Student: Which surface of the target does this binder cover?

Tutor: The target is aminoglycoside 2'-N-acetyltransferase from Nocardiaceae. The binder, a 72-residue minibinder, lays its strands across a patch of helices, strands and loops that mixes charged and nonpolar side chains. All structures and outcomes here are computed, so statements about binding describe the quality of a predicted interface, with no experiment behind them.

Student: The target sequence is: MTEPRLETVATEDLSEHDAHQAEALVRAVFGSEFEPHDWVHALGGTHVLARLDGLVVAHAAAVPRLLVHDGKEIDGRYVEAVAVDSDRRGTGLGRIVLDRLEAVIEDEGALGVLNSLPGAIGFWEGRGWVRWRGLLGVVGNGEDPRPPADGENVMVFRPPSSIDVEGTLCVNNRVGPRW

The starting binder is: MFYFAKIIRVGGLTIYVFETEDSPYYLVVVYNPKDDKEEELEEFKEMLKEEGIKAEIRESNNYFLIRIAKPR

Folding the sequences together gives this model.
Amino acid sequence: MTEPRLETVATEDLSEHDAHQAEALVRAVFGSEFEPHDWVHALGGTHVLARLDGLVVAHAAAVPRLLVHDGKEIDGRYVEAVAVDSDRRGTGLGRIVLDRLEAVIEDEGALGVLNSLPGAIGFWEGRGWVRWRGLLGVVGNGEDPRPPADGENVMVFRPPSSIDVEGTLCVNNRVGPRW
Amino acid sequence: MFYFAKIIRVGGLTIYVFETEDSPYYLVVVYNPKDDKEEELEEFKEMLKEEGIKAEIRESNNYFLIRIAKPR
């Protein structure tokens, strides 16, 4: 059995060919739920790609996001575009890709964040992600009242003791879902 | 390693700017959700040229990935 080959690469170093394959994989895995911003939101940070026989069969990205917690700015890494080829689910590809991505986030000293599908919360909890229980919001340019959060299942990766998951967590704005 | 610097909206374009202290470049993602588009990208490219800003541009269906040299 050929072992999958992992590559960790910044968006700026991702070839057009690899970007096309990764986007196609994400589109295929997300199916009818795919929106164009799902791939765009995965750009600007670090990608982990898994390959078998020269084909990208799994992907995840960690994208820089500005977080504010208890009035303090925190360097965030938002997990986006997690996809495993449907024909290869249950073979450990997701685990391998996420192990590497989570290591990258930790090595950067950043707080990992994501918004989980309801059915995946247990999966993420098993990896050390903890549900945010306090208020969620968006860092506006001044006066924006805290709009209702669109992140029903925001989770943070192995939060240090300085992070209170019962407190308030805000993320920088963007087009489409903020979380 | 990059971090988020800012978001800029110009016409129908959304521009995400990423930066790291170790790079002589900004990484810029220009998102255009409209398919009817190319005028705004052409205007953006022309503005970069007029300002003397060197940029490497990769185009995709719904976005452009741009490396823009930082001022010295």
């Amino acid at each position: 059995m050929t072992e999958p080959r992992l590559e960790t690469v910044a968006t700026e170093d991702l070839s057009e060919h690899d970007a096309h394959q990764a986007e196609a994989l994400v589109r295929a895995v997300f199916g009818s739920e795919f929106e164009p911003h799902d791939w765009v939101h995965a750009l600007g940070g670090t990608h982990v790609l898994a390959r078998l026989d020269g084909l990208v069969v799994a992907h995840a990205a960690a994208v820089p996001r500005l977080l504010v917690h208890d009035g303090k700015e925190i360097d965030g890494r938002y997990v986006e575009a997690v996809a495993v080829d449907s024909d290869r689910r249950g073979t450990g590809l997701g685990r391998i890709v996420l192990d590497r991505l989570e290591a990258v986030i930790e090595d950067e000293g950043a707080l990992g964040v994501l918004n989980s599908l309801p059915g995946a919360i247990g999966f993420w909890e098993g990896r050390g992600w903890v549900r945010w229980r306090g208020l969620l919001g968006v860092v506006g340019n001044g006066e924006d009242p805290r709009p209702p959060a669109d992140g029903e299942n925001v989770m943070v990766f192995r939060p240090p003791s300085s992070i209170d998951v019962e407190g308030t967590l805000c993320v920088n704005n963007r087009v489409g879902p903020r979380w | 390693m990059f971090y988020f610097a800012k978001i800029i909206r110009v016409g129908g374009l959304t521009i995400y700017v990423f930066e790291t202290e170790d790079s002589p470049y900004y990484l810029v993602v220009v998102y255009n959700p409209k398919d009817d588009k190319e005028e705004e990208l052409e205007e953006f490219k022309e503005m970069l040229k007029e300002e003397g800003i060197k940029a490497e541009i990769r185009e995709s269906n719904n976005y452009f990935l741009i490396r823009i040299a930082k001022p010295r």

What does the binder change Arg58Glu do?

Tutor: Arg58, on strand 4, hydrogen-bonds to the backbone of target Leu14 and rests against Glu16. Predicted affinity decreases sharply, and the mutant has no reliable placement. Glutamate cannot donate that bond, and the target's nearby acidic residues probably repel it.

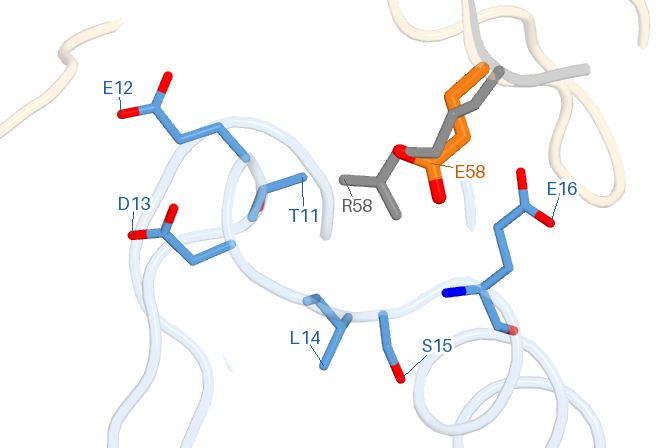
Arg58Glu overlaid on the parent pose near target Leu14 and Glu16, with the old side chain gray, the new one orange and target residues blue. Here and below, any dashes link polar atoms that lie close in one sampled model; the discussion ignores those that don't recur across predictions.

Student: What about Phe2Trp with Leu65Ile?

Tutor: Phe2, on strand 1, touches target Glu12 and makes a backbone hydrogen bond to Arg77; Leu65, on strand 5, meets target Thr11. This mutant is a poorer predicted binder, and its docking is uncertain. Either the larger ring or isoleucine's earlier branching might fit badly.

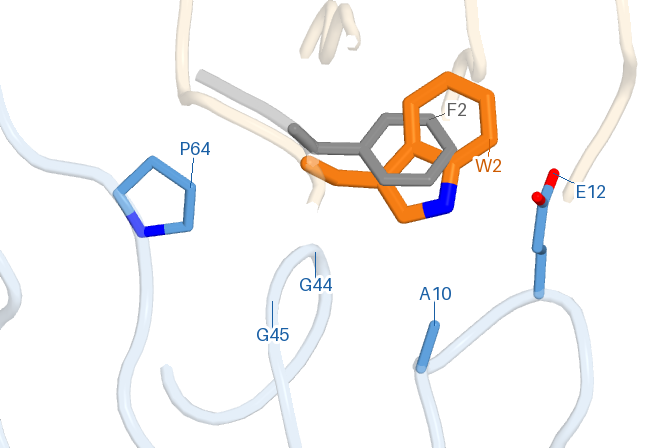
Phe2Trp overlaid on the parent pose near target Glu12, Gly44 and Pro64.

Student: And Arg67His?

Tutor: Arg67, on strand 5, forms a salt bridge with target Glu12. The predicted effect is strongly negative, with no dependable complex. Histidine is shorter and mostly neutral, so it probably leaves that charge without a partner.

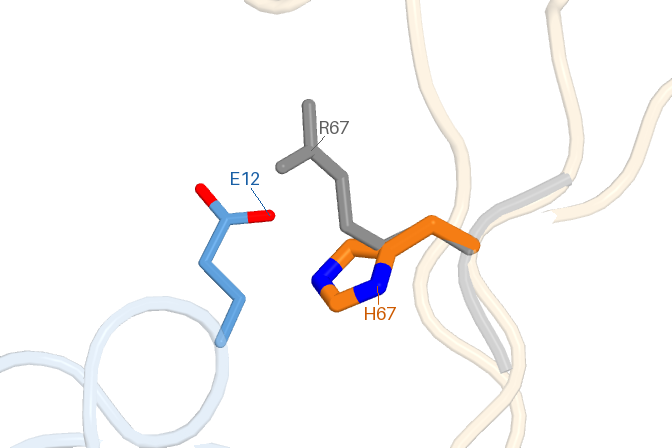
Arg67His overlaid on the parent pose beside target Glu12.

Student: How does Phe18Val fare?

Tutor: Phe18, on strand 2, lies against target Gly44, Val63 and Pro64. The change is predicted to be very harmful, leaving the binding arrangement unresolved. Valine likely cannot cover this nonpolar patch as a broad ring does.

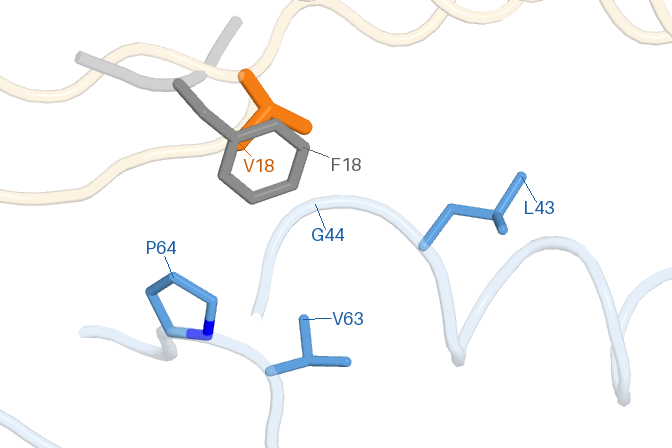
Phe18Val with target Leu43, Gly44, Val63 and Pro64.

Student: What happens with Tyr63Phe?

Tutor: Tyr63, on strand 5, contacts target Trp39, Val40 and Leu43, and hydrogen-bonds to that tryptophan. Predicted affinity decreases greatly, and no trustworthy placement emerges. Only the hydroxyl is removed, which suggests that its hydrogen bond matters.

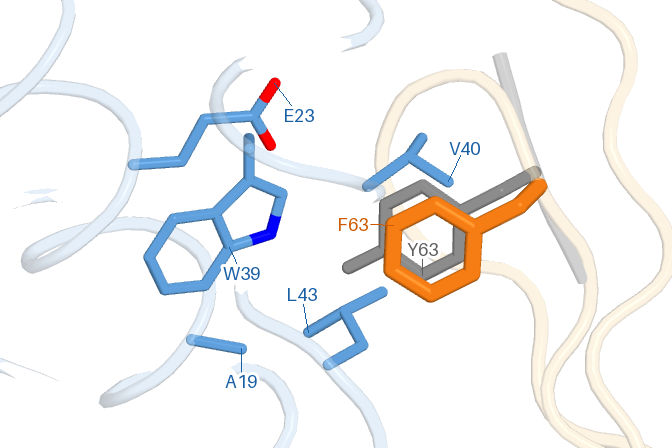
Tyr63Phe overlaid on the parent pose near target Trp39, Val40 and Leu43.

Student: And Val29Ala?

Tutor: Val29, on strand 3, sits against target Leu43. The mutant is a much poorer predicted binder, without a settled orientation. Removing two methyl groups may open a gap in the hydrophobic packing.

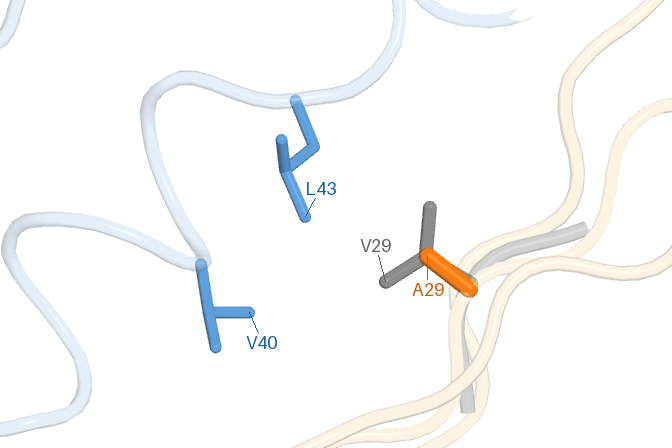
Val29Ala overlaid on the parent pose near target Val40 and Leu43.

Student: What does Ile7Phe do?

Tutor: Ile7, on strand 1, only grazes target Arg174. Predicted affinity increases, and Phe7 enters the parent sequence. The ring lies along target Asn173, Arg174 and Val175, apparently reaching loop surface that isoleucine leaves uncovered.

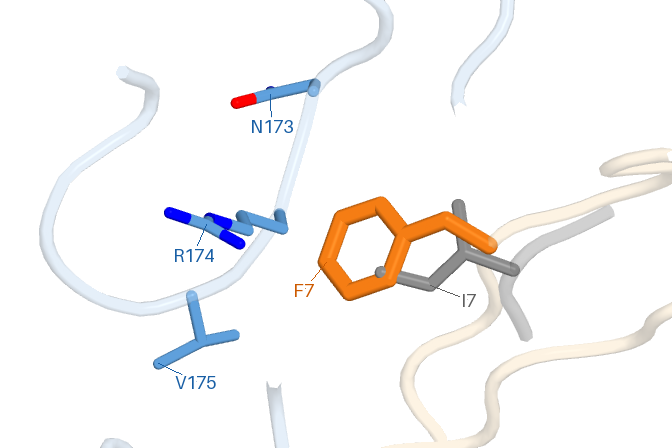
Ile7Phe with target Asn173, Arg174 and Val175.

Student: What about Tyr31Val in that parent sequence?

Tutor: Tyr31, on strand 3, touches target Val40 there. The predicted effect is strongly negative, and the complex cannot be modelled with confidence. A short, branched side chain may fail to span the distance to the target helix.

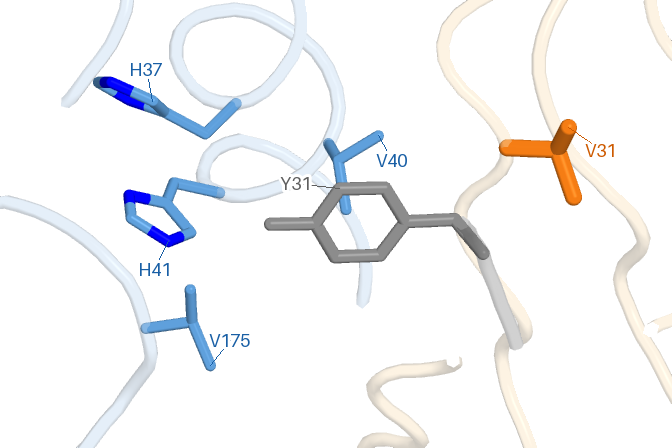
Tyr31Val overlaid on the parent pose near target His37 and Val40.

Student: How about Phe2Arg?

Tutor: Phe2 now contacts target Ala10, Gly45 and Pro64, with its backbone bonded to Arg77. This mutant is a better predicted binder and becomes the parent sequence. Arg2 keeps the contacts with target Pro64 and Arg77, adding a salt bridge to Glu12 and a hydrogen bond to the Gly44 backbone. Binder Arg67 loses its own bridge to that glutamate, so the gain may reflect a better placed charge plus the extra hydrogen bond.

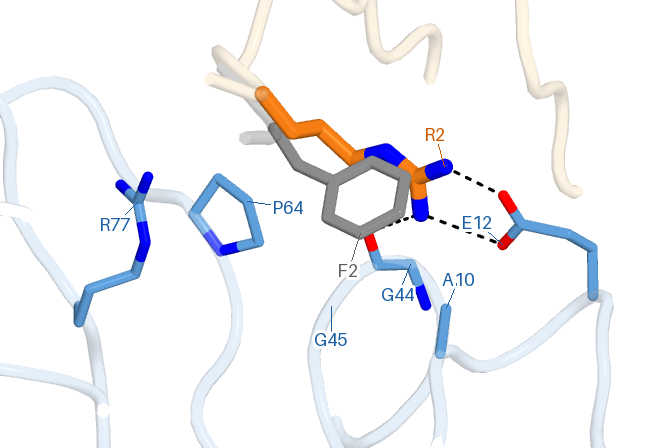
Phe2Arg with target Glu12, Gly44, Pro64 and Arg77.

Student: What do Phe4Met and Tyr31Gln do together?

Tutor: Phe4, on strand 1, rests on target Pro64, Arg65 and Asn172. Binder Tyr31 touches target His37 and Val40, hydrogen-bonding to the histidine's backbone. The pair is predicted to be very harmful. Met4 merely brushes target Pro64, and Gln31 retains only target Val40. Binder Phe7 loses target Asn173, although binder Leu27 gains target Thr11. Losing either ring could be responsible.

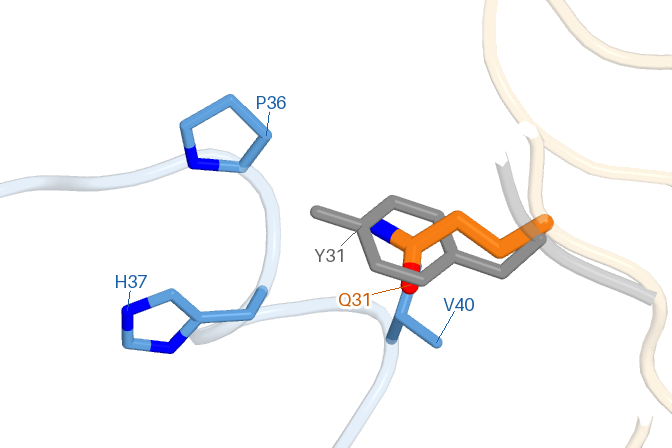
Tyr31Gln with target Pro36, His37 and Val40.

Student: And Ser60Tyr?

Tutor: Ser60 sits in a binder loop without lasting target contact. Predicted affinity decreases. Tyr60 reaches target Glu16 and Ala19, and binder Leu27 and Asp35 pick up target Thr11 and Pro36, respectively. However, binder Phe4 loses target Arg65 and Asn172, so the new packing may shift the binder at the expense of more useful contacts.

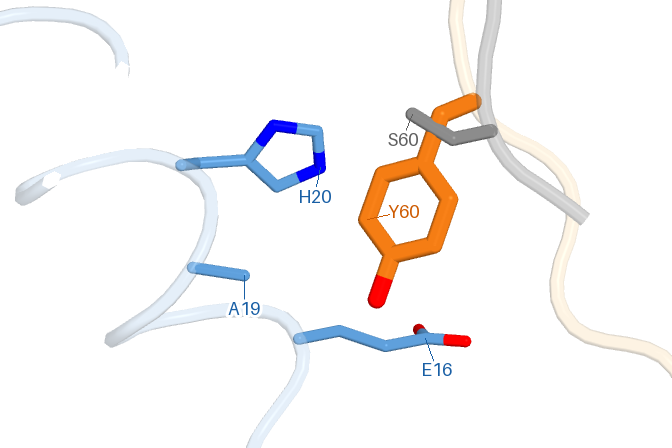
Ser60Tyr with target Glu16, Ala19 and His20.

Student: What happens with Phe4Ile?

Tutor: In the parent sequence, Phe4 still covers target Pro64, Arg65 and Asn172. The mutant is a far poorer predicted binder. Ile4 makes no persistent contact, binder Arg2 loses its hydrogen bonds to target Gly44 and Arg77, and binder Phe18 loses target Val63. As the methionine mutant also suggests, hydrophobicity alone seems insufficient here: the ring's reach and shape may keep its neighbours seated.

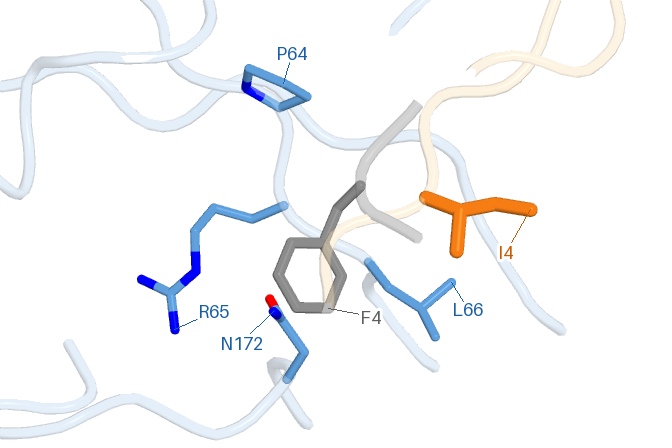
Phe4Ile with target Pro64, Arg65 and Asn172.

Student: What about Ser60Tyr with Asn62Tyr?

Tutor: Ser60 has no stable partner on the target, and Asn62, in the same binder loop, just skims target Pro36. The predicted effect is positive, and both changes join the parent sequence. Tyr60 meets target Glu16 and His20, while Tyr62 lies against target Glu23, Pro36 and Val40 and hydrogen-bonds to Glu23. Binder Arg58 shifts its packing from target Glu16 to Glu12, binder Tyr31 loses its bond to target His37, and binder Tyr63 loses target Val40.

Since Ser60Tyr alone is predicted to be harmful, adding Asn62Tyr makes the difference, perhaps by anchoring the loop. Whether it would help without Tyr60 is unknown.

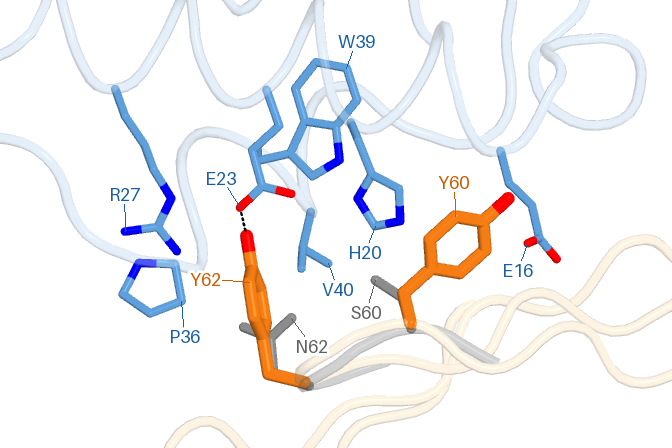
Ser60Tyr and Asn62Tyr with target Glu16, His20, Glu23, Pro36 and Val40.

Student: How does Tyr31His fare?

Tutor: Tyr31 now touches only target Val40. The change is predicted to be harmless but brings no clear gain, so the parent sequence stays. His31 contacts target His37 and Val40, and binder Tyr60 gains target Ala19. A smaller flat ring appears to supply packing that valine cannot.

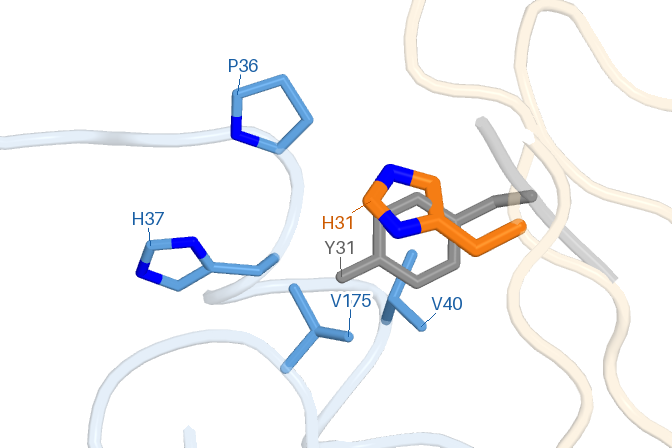
Tyr31His with target His37 and Val40.

Student: And Met1Gly with Ala5Lys?

Tutor: Met1, at the binder's tip, touches target Glu108, while Ala5, on strand 1, has no regular target contact. Predicted affinity is essentially unchanged, and neither change is kept. Neither Gly1 nor Lys5 engages the target steadily, suggesting that the methionine contact contributes little.

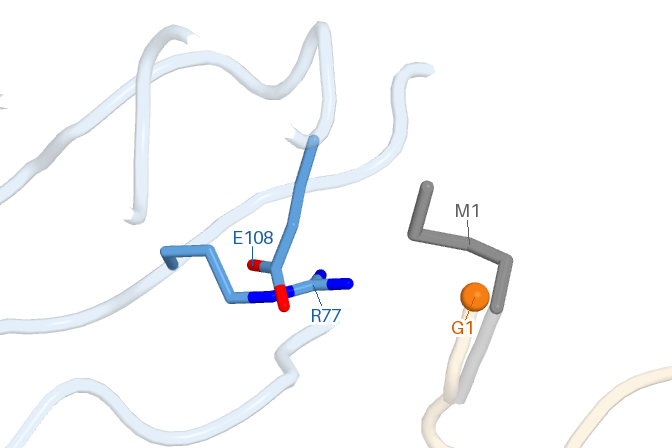
Met1Gly with target Arg77 and Glu108.

Student: Which design is best overall?

Tutor: The one carrying Phe2Arg, Ile7Phe, Ser60Tyr and Asn62Tyr. It is a far better predicted binder than the start, with a confidently modelled interface.

Its sequence is: MRYFAKFIRVGGLTIYVFETEDSPYYLVVVYNPKDDKEEELEEFKEMLKEEGIKAEIREYNYYFLIRIAKPR

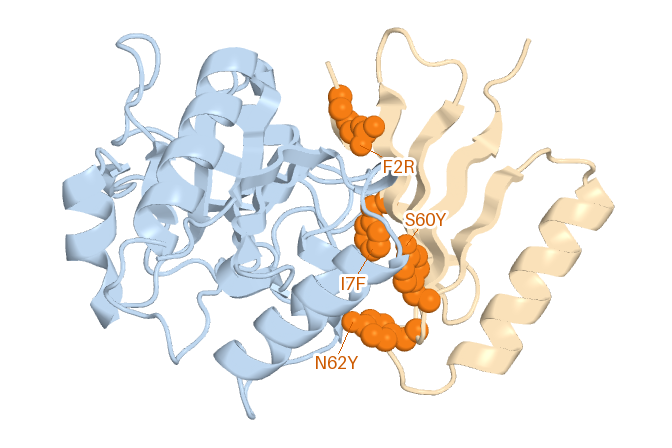
The whole final complex, with the target pale blue, the binder pale orange and side chains that differ from the start as orange spheres.

Student: So what does this target want from a binder?

Tutor: The predictions favor broad rings and close nonpolar packing: binder Phe4 and Phe18 around target Pro64, binder Phe7 along the target loop from Asn173 to Val175, and binder Val29 against target Leu43. At binder position 31, either tyrosine or histidine suits target Val40.

They also favor well placed hydrogen bonds and positive charge. Arginines at binder positions 2 and 58 suit the acidic region around target Glu12, and binder Arg67 matters at least until Arg2 takes over its salt bridge. Binder Tyr63 offers its hydroxyl to target Trp39, and binder Tyr62, accompanied by Tyr60, bonds to target Glu23.

The predictions argue against an acid at binder position 58, removing the hydroxyl at 63, shrinking 29, or putting short branched side chains in place of the rings at 4, 18 and 31. Added bulk, as at 60, is best judged across the whole interface, because a new contact in one place can cost others elsewhere.